Side-chain preferences at an antibody interface with Bacillus Hfq

A loop glutamate, met by charged, polar and aliphatic antibody residues alike, was the most distinctive feature of the site examined on Hfq, an RNA chaperone from Bacillus. All structures and binding effects described here were inferred by computation, not observed.

The target sequence was: MFLKFDAILQYLDHCKMPCKFILQNGKTLSGIIDGRDPYMIYVQTDDKTHCVFKGSIIDLIPAEKLDLKEINSTTSKWEKSKEAKRQHV

The starting antibody Fv was: VH: QVQLQQSGPRLVRPSQTLSLTCAISGDSISTTSNRWSWIRQSPSRGLEWLGRTYYFSSWKNDYAVSVKSRITVNPDTSRNQFTLQLNSVTPEDTALYYCARNRIFNLGLKIWGQGTLVTVSS VL: QSALTQPASVSGSPGQSITISCTGTSSNVGRTNYVSWYQQHPDKAPKVLLYEVSKRASGVSSRFSGSKSGNTASLTISGLQAEDQADYHCSSYTIRRGYVFGGGTKLTVL

In silico complex, binder last:
Amino acid sequence: MFLKFDAILQYLDHCKMPCKFILQNGKTLSGIIDGRDPYMIYVQTDDKTHCVFKGSIIDLIPAEKLDLKEINSTTSKWEKSKEAKRQHV
Amino acid sequence: QVQLQQSGPRLVRPSQTLSLTCAISGDSISTTSNRWSWIRQSPSRGLEWLGRTYYFSSWKNDYAVSVKSRITVNPDTSRNQFTLQLNSVTPEDTALYYCARNRIFNLGLKIWGQGTLVTVSS
Amino acid sequence: QSALTQPASVSGSPGQSITISCTGTSSNVGRTNYVSWYQQHPDKAPKVLLYEVSKRASGVSSRFSGSKSGNTASLTISGLQAEDQADYHCSSYTIRRGYVFGGGTKLTVL
Repeated sequence: MFLKFDAILQYLDHCKMPCKFILQNGKTLSGIIDGRDPYMIYVQTDDKTHCVFKGSIIDLIPAEKLDLKEINSTTSKWEKSKEAKRQHV
Repeated sequence: QVQLQQSGPRLVRPSQTLSLTCAISGDSISTTSNRWSWIRQSPSRGLEWLGRTYYFSSWKNDYAVSVKSRITVNPDTSRNQFTLQLNSVTPEDTALYYCARNRIFNLGLKIWGQGTLVTVSS
Repeated sequence: QSALTQPASVSGSPGQSITISCTGTSSNVGRTNYVSWYQQHPDKAPKVLLYEVSKRASGVSSRFSGSKSGNTASLTISGLQAEDQADYHCSSYTIRRGYVFGGGTKLTVL
């Protein structure tokens, strides 16, 4: 299955799924994705929001098993809806 | 310490709305890591999670499918409390109702109210 | 009916170990690591014992342990004591369904 990393991030952001992030320096961050841009994700933890570069993430451990076919179909529908709005972000 | 104190009527007639209140002390209802739930317990169905409210960029609600058409859980930030409204009740809604709190990354329901027995009968 | 299946009752003698099972499906217990166990004494609110399958809540004795395999989670109580006599409930949490509970197990200490 070919699934873009950004589609997984988009799905996790939409579902507000708790995740653990293992970063390049070995630090572990537990949080919920609450926003993204092309280079970063914004991760809400217990006490603050972290701005995390996508490129610094070595491993991403969601709280639940992911259904990759569901993610692919769901995010494809979201992308079609965004194209219909034709806005720059 | 976070504590939850419940209040509300113990007797409700069929077809009416069940309304309960959970007052919070020791923390703010608006703290983004908190999740505020209602659970009920009856001999026939055991423990049953009904729904929750929480603040995460905006106020959010999640409801159990079994009651989704009849339930509303509302925050009241000025009084630091949250309410349960369950519409169109029947005797099947007779139960011991609890409010509870968990934190965003600890999904065990650690803090519970004292419980309110609500009887639905005519 | 409860979403998760637990035995209605279990009994044991002081000092023994007992295990309570909690069986769900691939849509709940088999899908998530957020499985919790609660102890409930008569006329009291439930008290969380374990969360995330095997993590003990603060102040909970190491006599309580948990595991999960496939769609079944298990609570084990070792060194059974009289005060362990209570009802025990399992739950699972998923984003789609929220919390779902087992029917409860009454533990009798003989």

Numbering is sequential along each chain; antibody residues are marked heavy or light, and unmarked residues belong to Hfq. Initially, the light chain met that glutamate, Glu64, and its neighbours, while the heavy chain covered Ile32, Asp34, Gln44 and Asp46. Each step was compared with the parent sequence, the best design up to that point.

The first step combined heavy F56L + light N33F. The phenylalanine, in CDR-H2, had rested against Lys16, Ile32, Asp34 and Gln44, while the asparagine, in CDR-L1, had grazed Ala63. The predicted effect was a tighter hold, and both edits were carried forward. The leucine gave up only Gln44, and light Phe33 lay against Ala63 with a hydrogen bond between their backbones. A better-seated CDR-L1 may have helped, but neither edit could be credited alone.

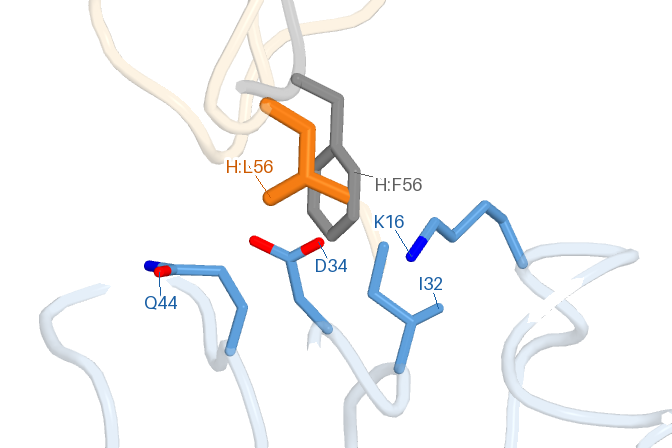
Heavy F56L is shown with the old side chain in gray, the new in orange, and target Lys16, Ile32, Asp34 and Gln44 in blue. Only one of the repeated predictions is pictured each time, with dashes for its possible hydrogen bonds; the text follows the consensus of the predictions, so the two can differ.

Heavy T32H replaced a CDR-H1 threonine that hydrogen-bonded to Gln44. The sequence containing it was predicted to bind with unchanged tightness and was not kept. Histidine only brushed Gln44, and some nearby contacts with Asp46 lapsed, suggesting that the threonine's bond was dispensable.

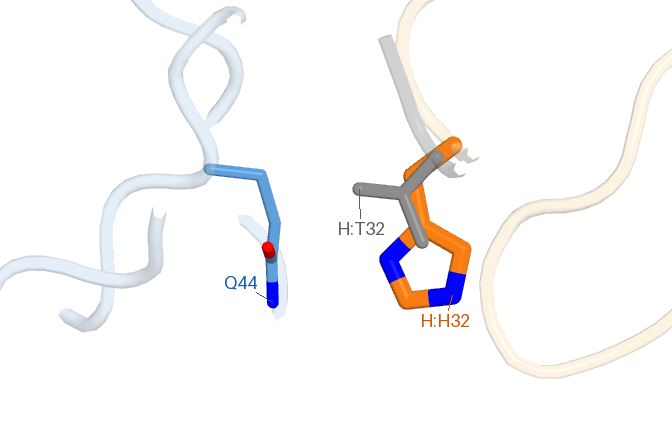
Heavy T32H is shown beside target Gln44.

The next step paired heavy S33F + light R31Y. The CDR-H1 serine had touched Asp46 and bonded to its backbone; the CDR-L1 arginine had formed a salt bridge with Glu64 and a backbone bond with Lys65. Modelled binding trailed that of the parent sequence. The phenylalanine lay against Gln44, which lost its bond to heavy Thr32, while the tyrosine contacted Glu64 and Lys65 without a salt bridge. Either added bulk or lost charge could have been responsible.

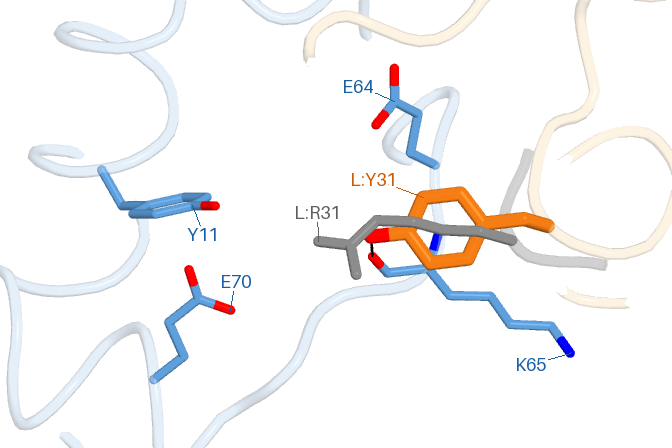
Light R31Y is shown with target Tyr11, Glu64, Lys65 and Glu70.

Heavy L56V shortened the leucine lying against Lys16, Ile32 and Asp34. The computed effect was a looser hold. Valine retained Ile32 and Asp34 but no longer met Lys16, so the position probably needed a longer hydrophobic side chain.

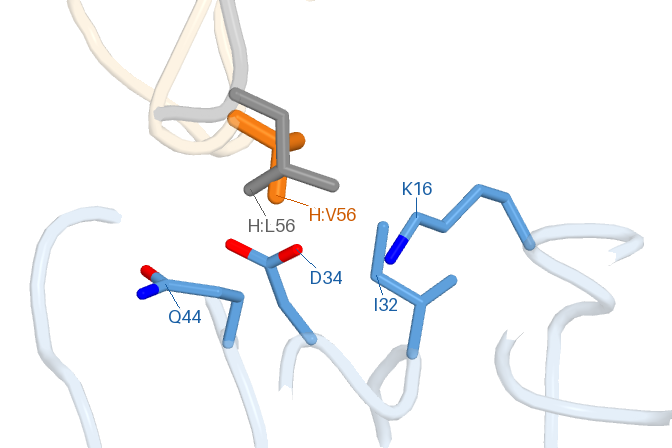
Heavy L56V is shown with target Lys16, Ile32, Asp34 and Gln44.

Heavy S33D altered the serine bonded to the Asp46 backbone. This sequence was predicted to bind more loosely. The new carboxylate sat close to that of Asp46, and heavy Thr32 shifted its bond from Gln44 to the Thr45 backbone. Repulsion between the acids was the likely cause.

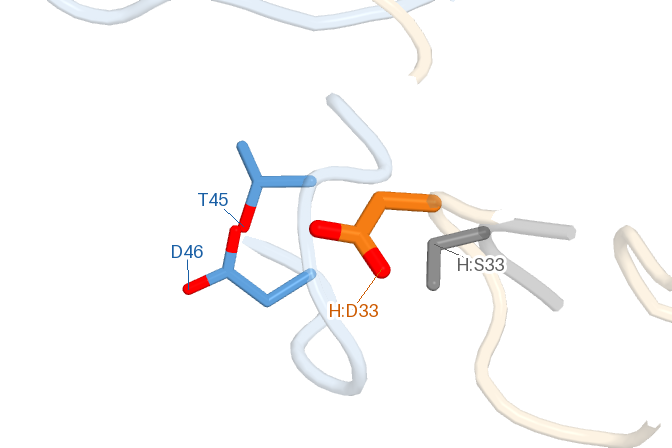
Heavy S33D is shown with target Thr45 and Asp46.

Light I95V trimmed a CDR-L3 isoleucine that touched Met17 and bonded through its backbone to Glu64. Predicted binding surpassed that of the parent sequence, and the edit was retained. Valine, also branched but a carbon smaller, made the same contacts, which left the gain unexplained.

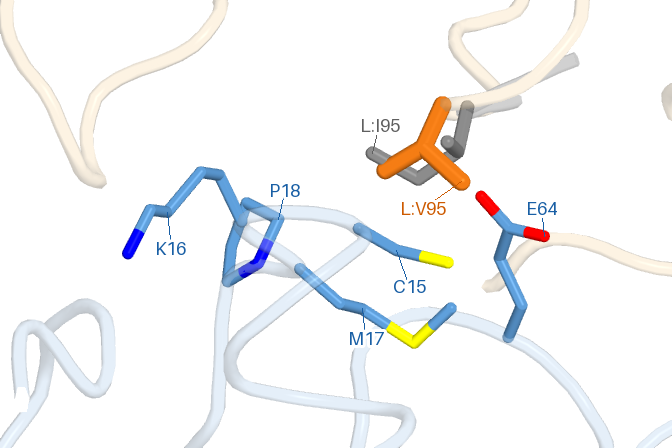
Light I95V is shown with target Cys15, Lys16, Met17, Pro18 and Glu64.

Light G30Q added a side chain to a CDR-L1 glycine whose backbone bonded to Lys65. The modelled hold loosened. Glutamine found no lasting partner, and neighbouring light Arg31 lost its salt bridges to Glu64 and Glu70, lying instead near the positive Lys65. Glycine may have allowed a loop shape that directed the arginine toward the acids.

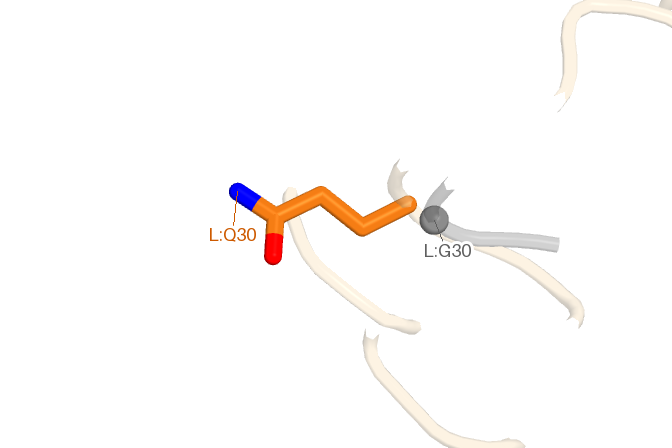
Light G30Q is shown with no target residue near enough to be drawn.

Light F33Y added a hydroxyl to the ring that now contacted Ala63, Glu64 and Lys65. The resulting sequence was expected to bind about as tightly, and the parent sequence stood. Tyrosine kept the packing and backbone bond at Ala63 but left Glu64 and Lys65, suggesting that those outer contacts mattered little.

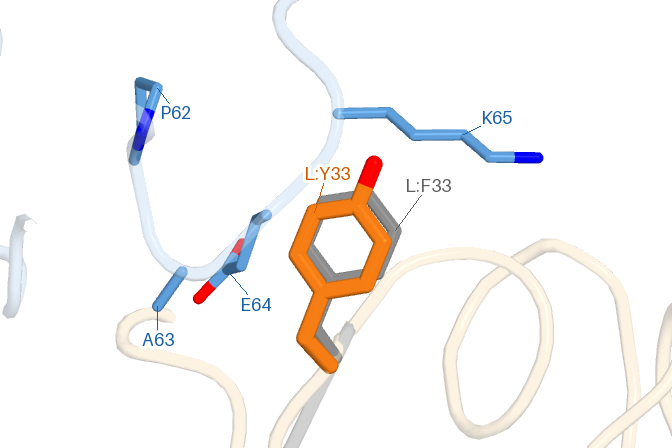
Light F33Y is shown with target Pro62, Ala63, Glu64 and Lys65.

Light R31N replaced the arginine that paired with Glu64 and Glu70 and shared a backbone bond with Lys65. Computed binding fell behind that of the parent sequence. Asparagine preserved the backbone bond and leaned on Lys65, but its short, neutral side chain could form no salt bridge, which probably explained the loss.

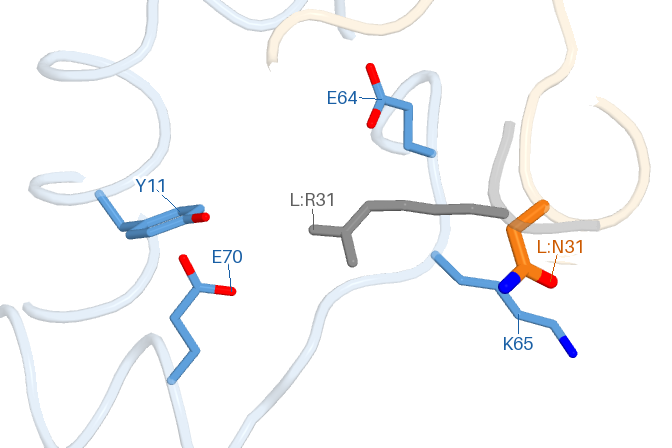
Light R31N is shown with target Tyr11, Glu64, Lys65 and Glu70.

Light R31Q put a longer amide in place of the same glutamate-bound arginine. The predicted effect was a looser hold. Of the position's contacts, only the backbone bond to Lys65 survived, implying that added length could not stand in for charge.

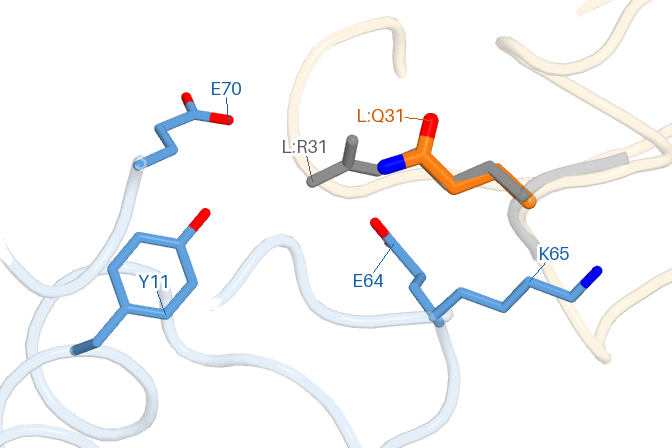
Light R31Q is shown with target Tyr11, Glu64, Lys65 and Glu70.

Light E52K + T94A changed a CDR-L2 glutamate paired with Lys20 and a CDR-L3 threonine resting on Glu64. The sequence containing both was predicted to bind more loosely. The lysine made no stable target contact, and the alanine scarcely reached Glu64. The lost salt bridge and reduced packing were both plausible causes, and this step could not separate them.

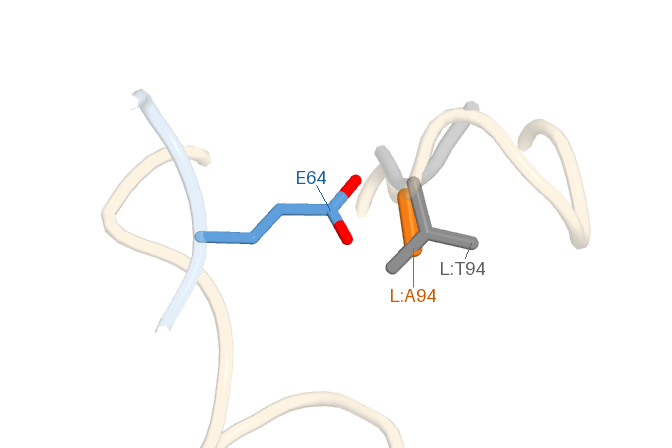
Light T94A is shown beside target Glu64.

Light R31Y was then made alone, exchanging the arginine that bridged Glu64 and Glu70 for an aromatic residue. Predicted binding trailed far behind that of the parent sequence. The antibody could not be placed reliably on Hfq, so no contacts could be assigned, although the result was consistent with a need for positive charge.

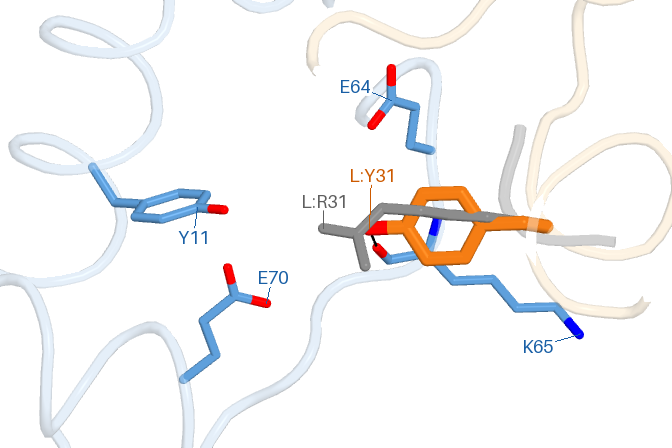
Light R31Y is shown with target Tyr11, Glu64, Lys65 and Glu70.

Light R31K substituted lysine for that arginine opposite Glu64 and Glu70. The computed hold was neither tighter nor looser, and arginine stayed. Lysine maintained the Glu64 salt bridge and Lys65 backbone bond without engaging Glu70. Set beside the neutral replacements, this pointed to charge pairing with Glu64 as the important feature.

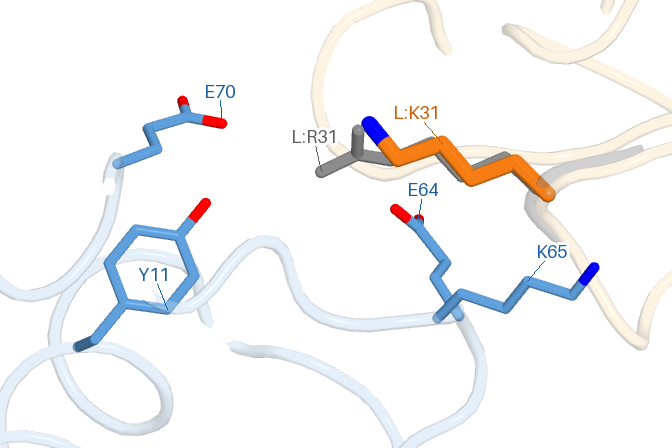
Light R31K is shown with target Tyr11, Glu64, Lys65 and Glu70.

Light Y93S replaced a CDR-L3 tyrosine lying against Pro18. This sequence was predicted to bind far more loosely. Serine had no persistent contact, and the heavy chain was affected too: heavy Leu107 left Pro18, heavy Ile104 left Gly31, and heavy Ser33 lost its bond to Asp46. Aromatic rings stack well on proline, and this one may also have supported CDR-H3.

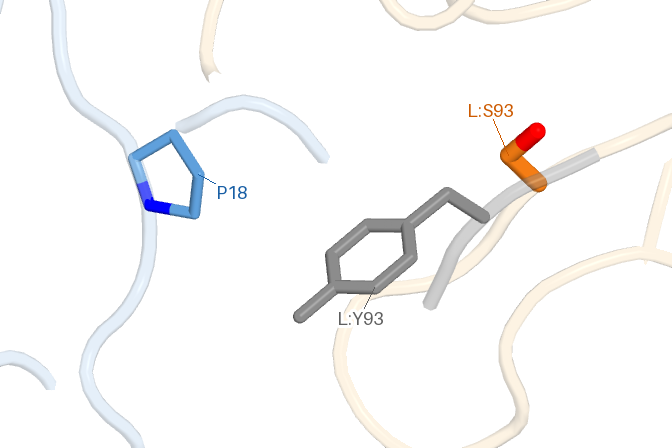
Light Y93S is shown beside target Pro18.

Heavy S33G removed the side chain that touched Asp46 and bonded to its backbone. Modelled binding resembled that of the parent sequence, which was kept. Glycine only skimmed Thr45 and Asp46, while heavy Ile104 gained contact with Asp46. The serine's bond thus seemed expendable, supporting repulsion as the reason for the earlier aspartate result.

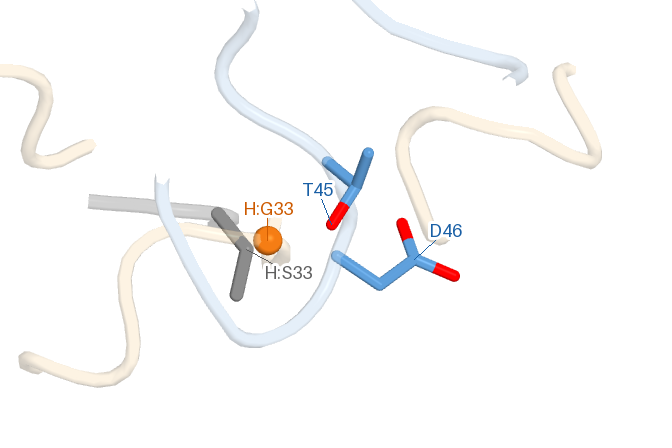
Heavy S33G is shown with target Thr45 and Asp46.

Heavy F105S exchanged a CDR-H3 phenylalanine that by then rested only on Ser30. The predicted effect was a tighter hold, and the edit entered the parent sequence. Serine hydrogen-bonded to Asp46 through both backbone and side chain, and light Tyr34 gained contact with Pro18. A small donor apparently suited this acidic loop better than a sparsely packed ring.

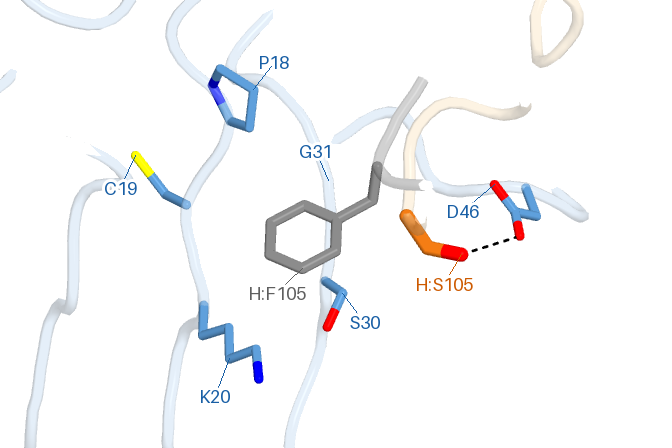
Heavy F105S is shown with target Pro18, Cys19, Lys20, Ser30, Gly31 and Asp46.

Light F33Y was repeated in this background, where the phenylalanine contacted only Ala63. The sequence containing it was predicted to bind with unchanged tightness and was not adopted. Tyrosine reproduced the packing and backbone bond, and its hydroxyl seemed to add nothing.

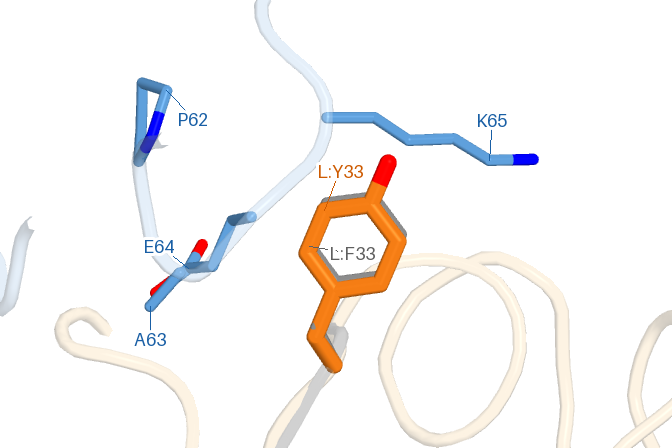
Light F33Y is shown with target Pro62, Ala63, Glu64 and Lys65.

The best design overall carried heavy F56L + F105S and light N33F + I95V. It was predicted to bind far more tightly than the start, through a confidently modelled interface.

Its sequence was: VH: QVQLQQSGPRLVRPSQTLSLTCAISGDSISTTSNRWSWIRQSPSRGLEWLGRTYYLSSWKNDYAVSVKSRITVNPDTSRNQFTLQLNSVTPEDTALYYCARNRISNLGLKIWGQGTLVTVSS VL: QSALTQPASVSGSPGQSITISCTGTSSNVGRTFYVSWYQQHPDKAPKVLLYEVSKRASGVSSRFSGSKSGNTASLTISGLQAEDQADYHCSSYTVRRGYVFGGGTKLTVL

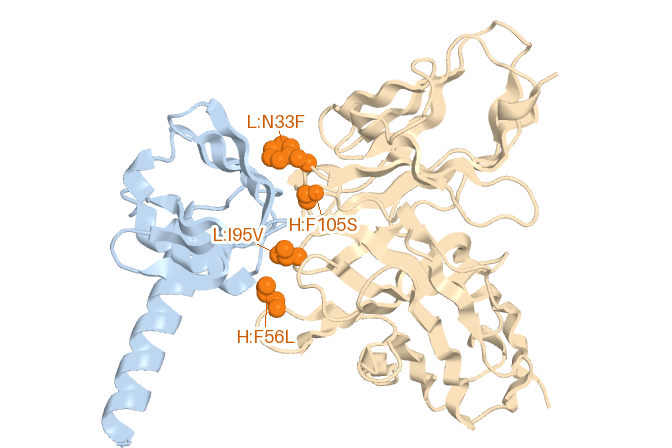
The final complex is shown with Hfq in pale blue, the antibody in pale orange, and side chains that differ from the start as orange spheres.

On the light chain, the predictions favored an aromatic ring at position 93 against Pro18 and arginine or lysine at 31 against Glu64, with glycine beside it at 30. Valine was preferred to isoleucine at light 95 by Met17, and phenylalanine or tyrosine served equally at light 33 along Ala63. On the heavy chain, they favored a small hydrogen-bond donor at 105 for Asp46 and the reach of leucine at 56 for Lys16, while tolerating histidine at 32 and glycine at 33. They argued against an acid beside Asp46, a neutral residue at light 31, or a small polar one at light 93. Less certainly, because the edits came in pairs, they also disfavored bulk at heavy 33 and the loss of light Glu52 or light Thr94.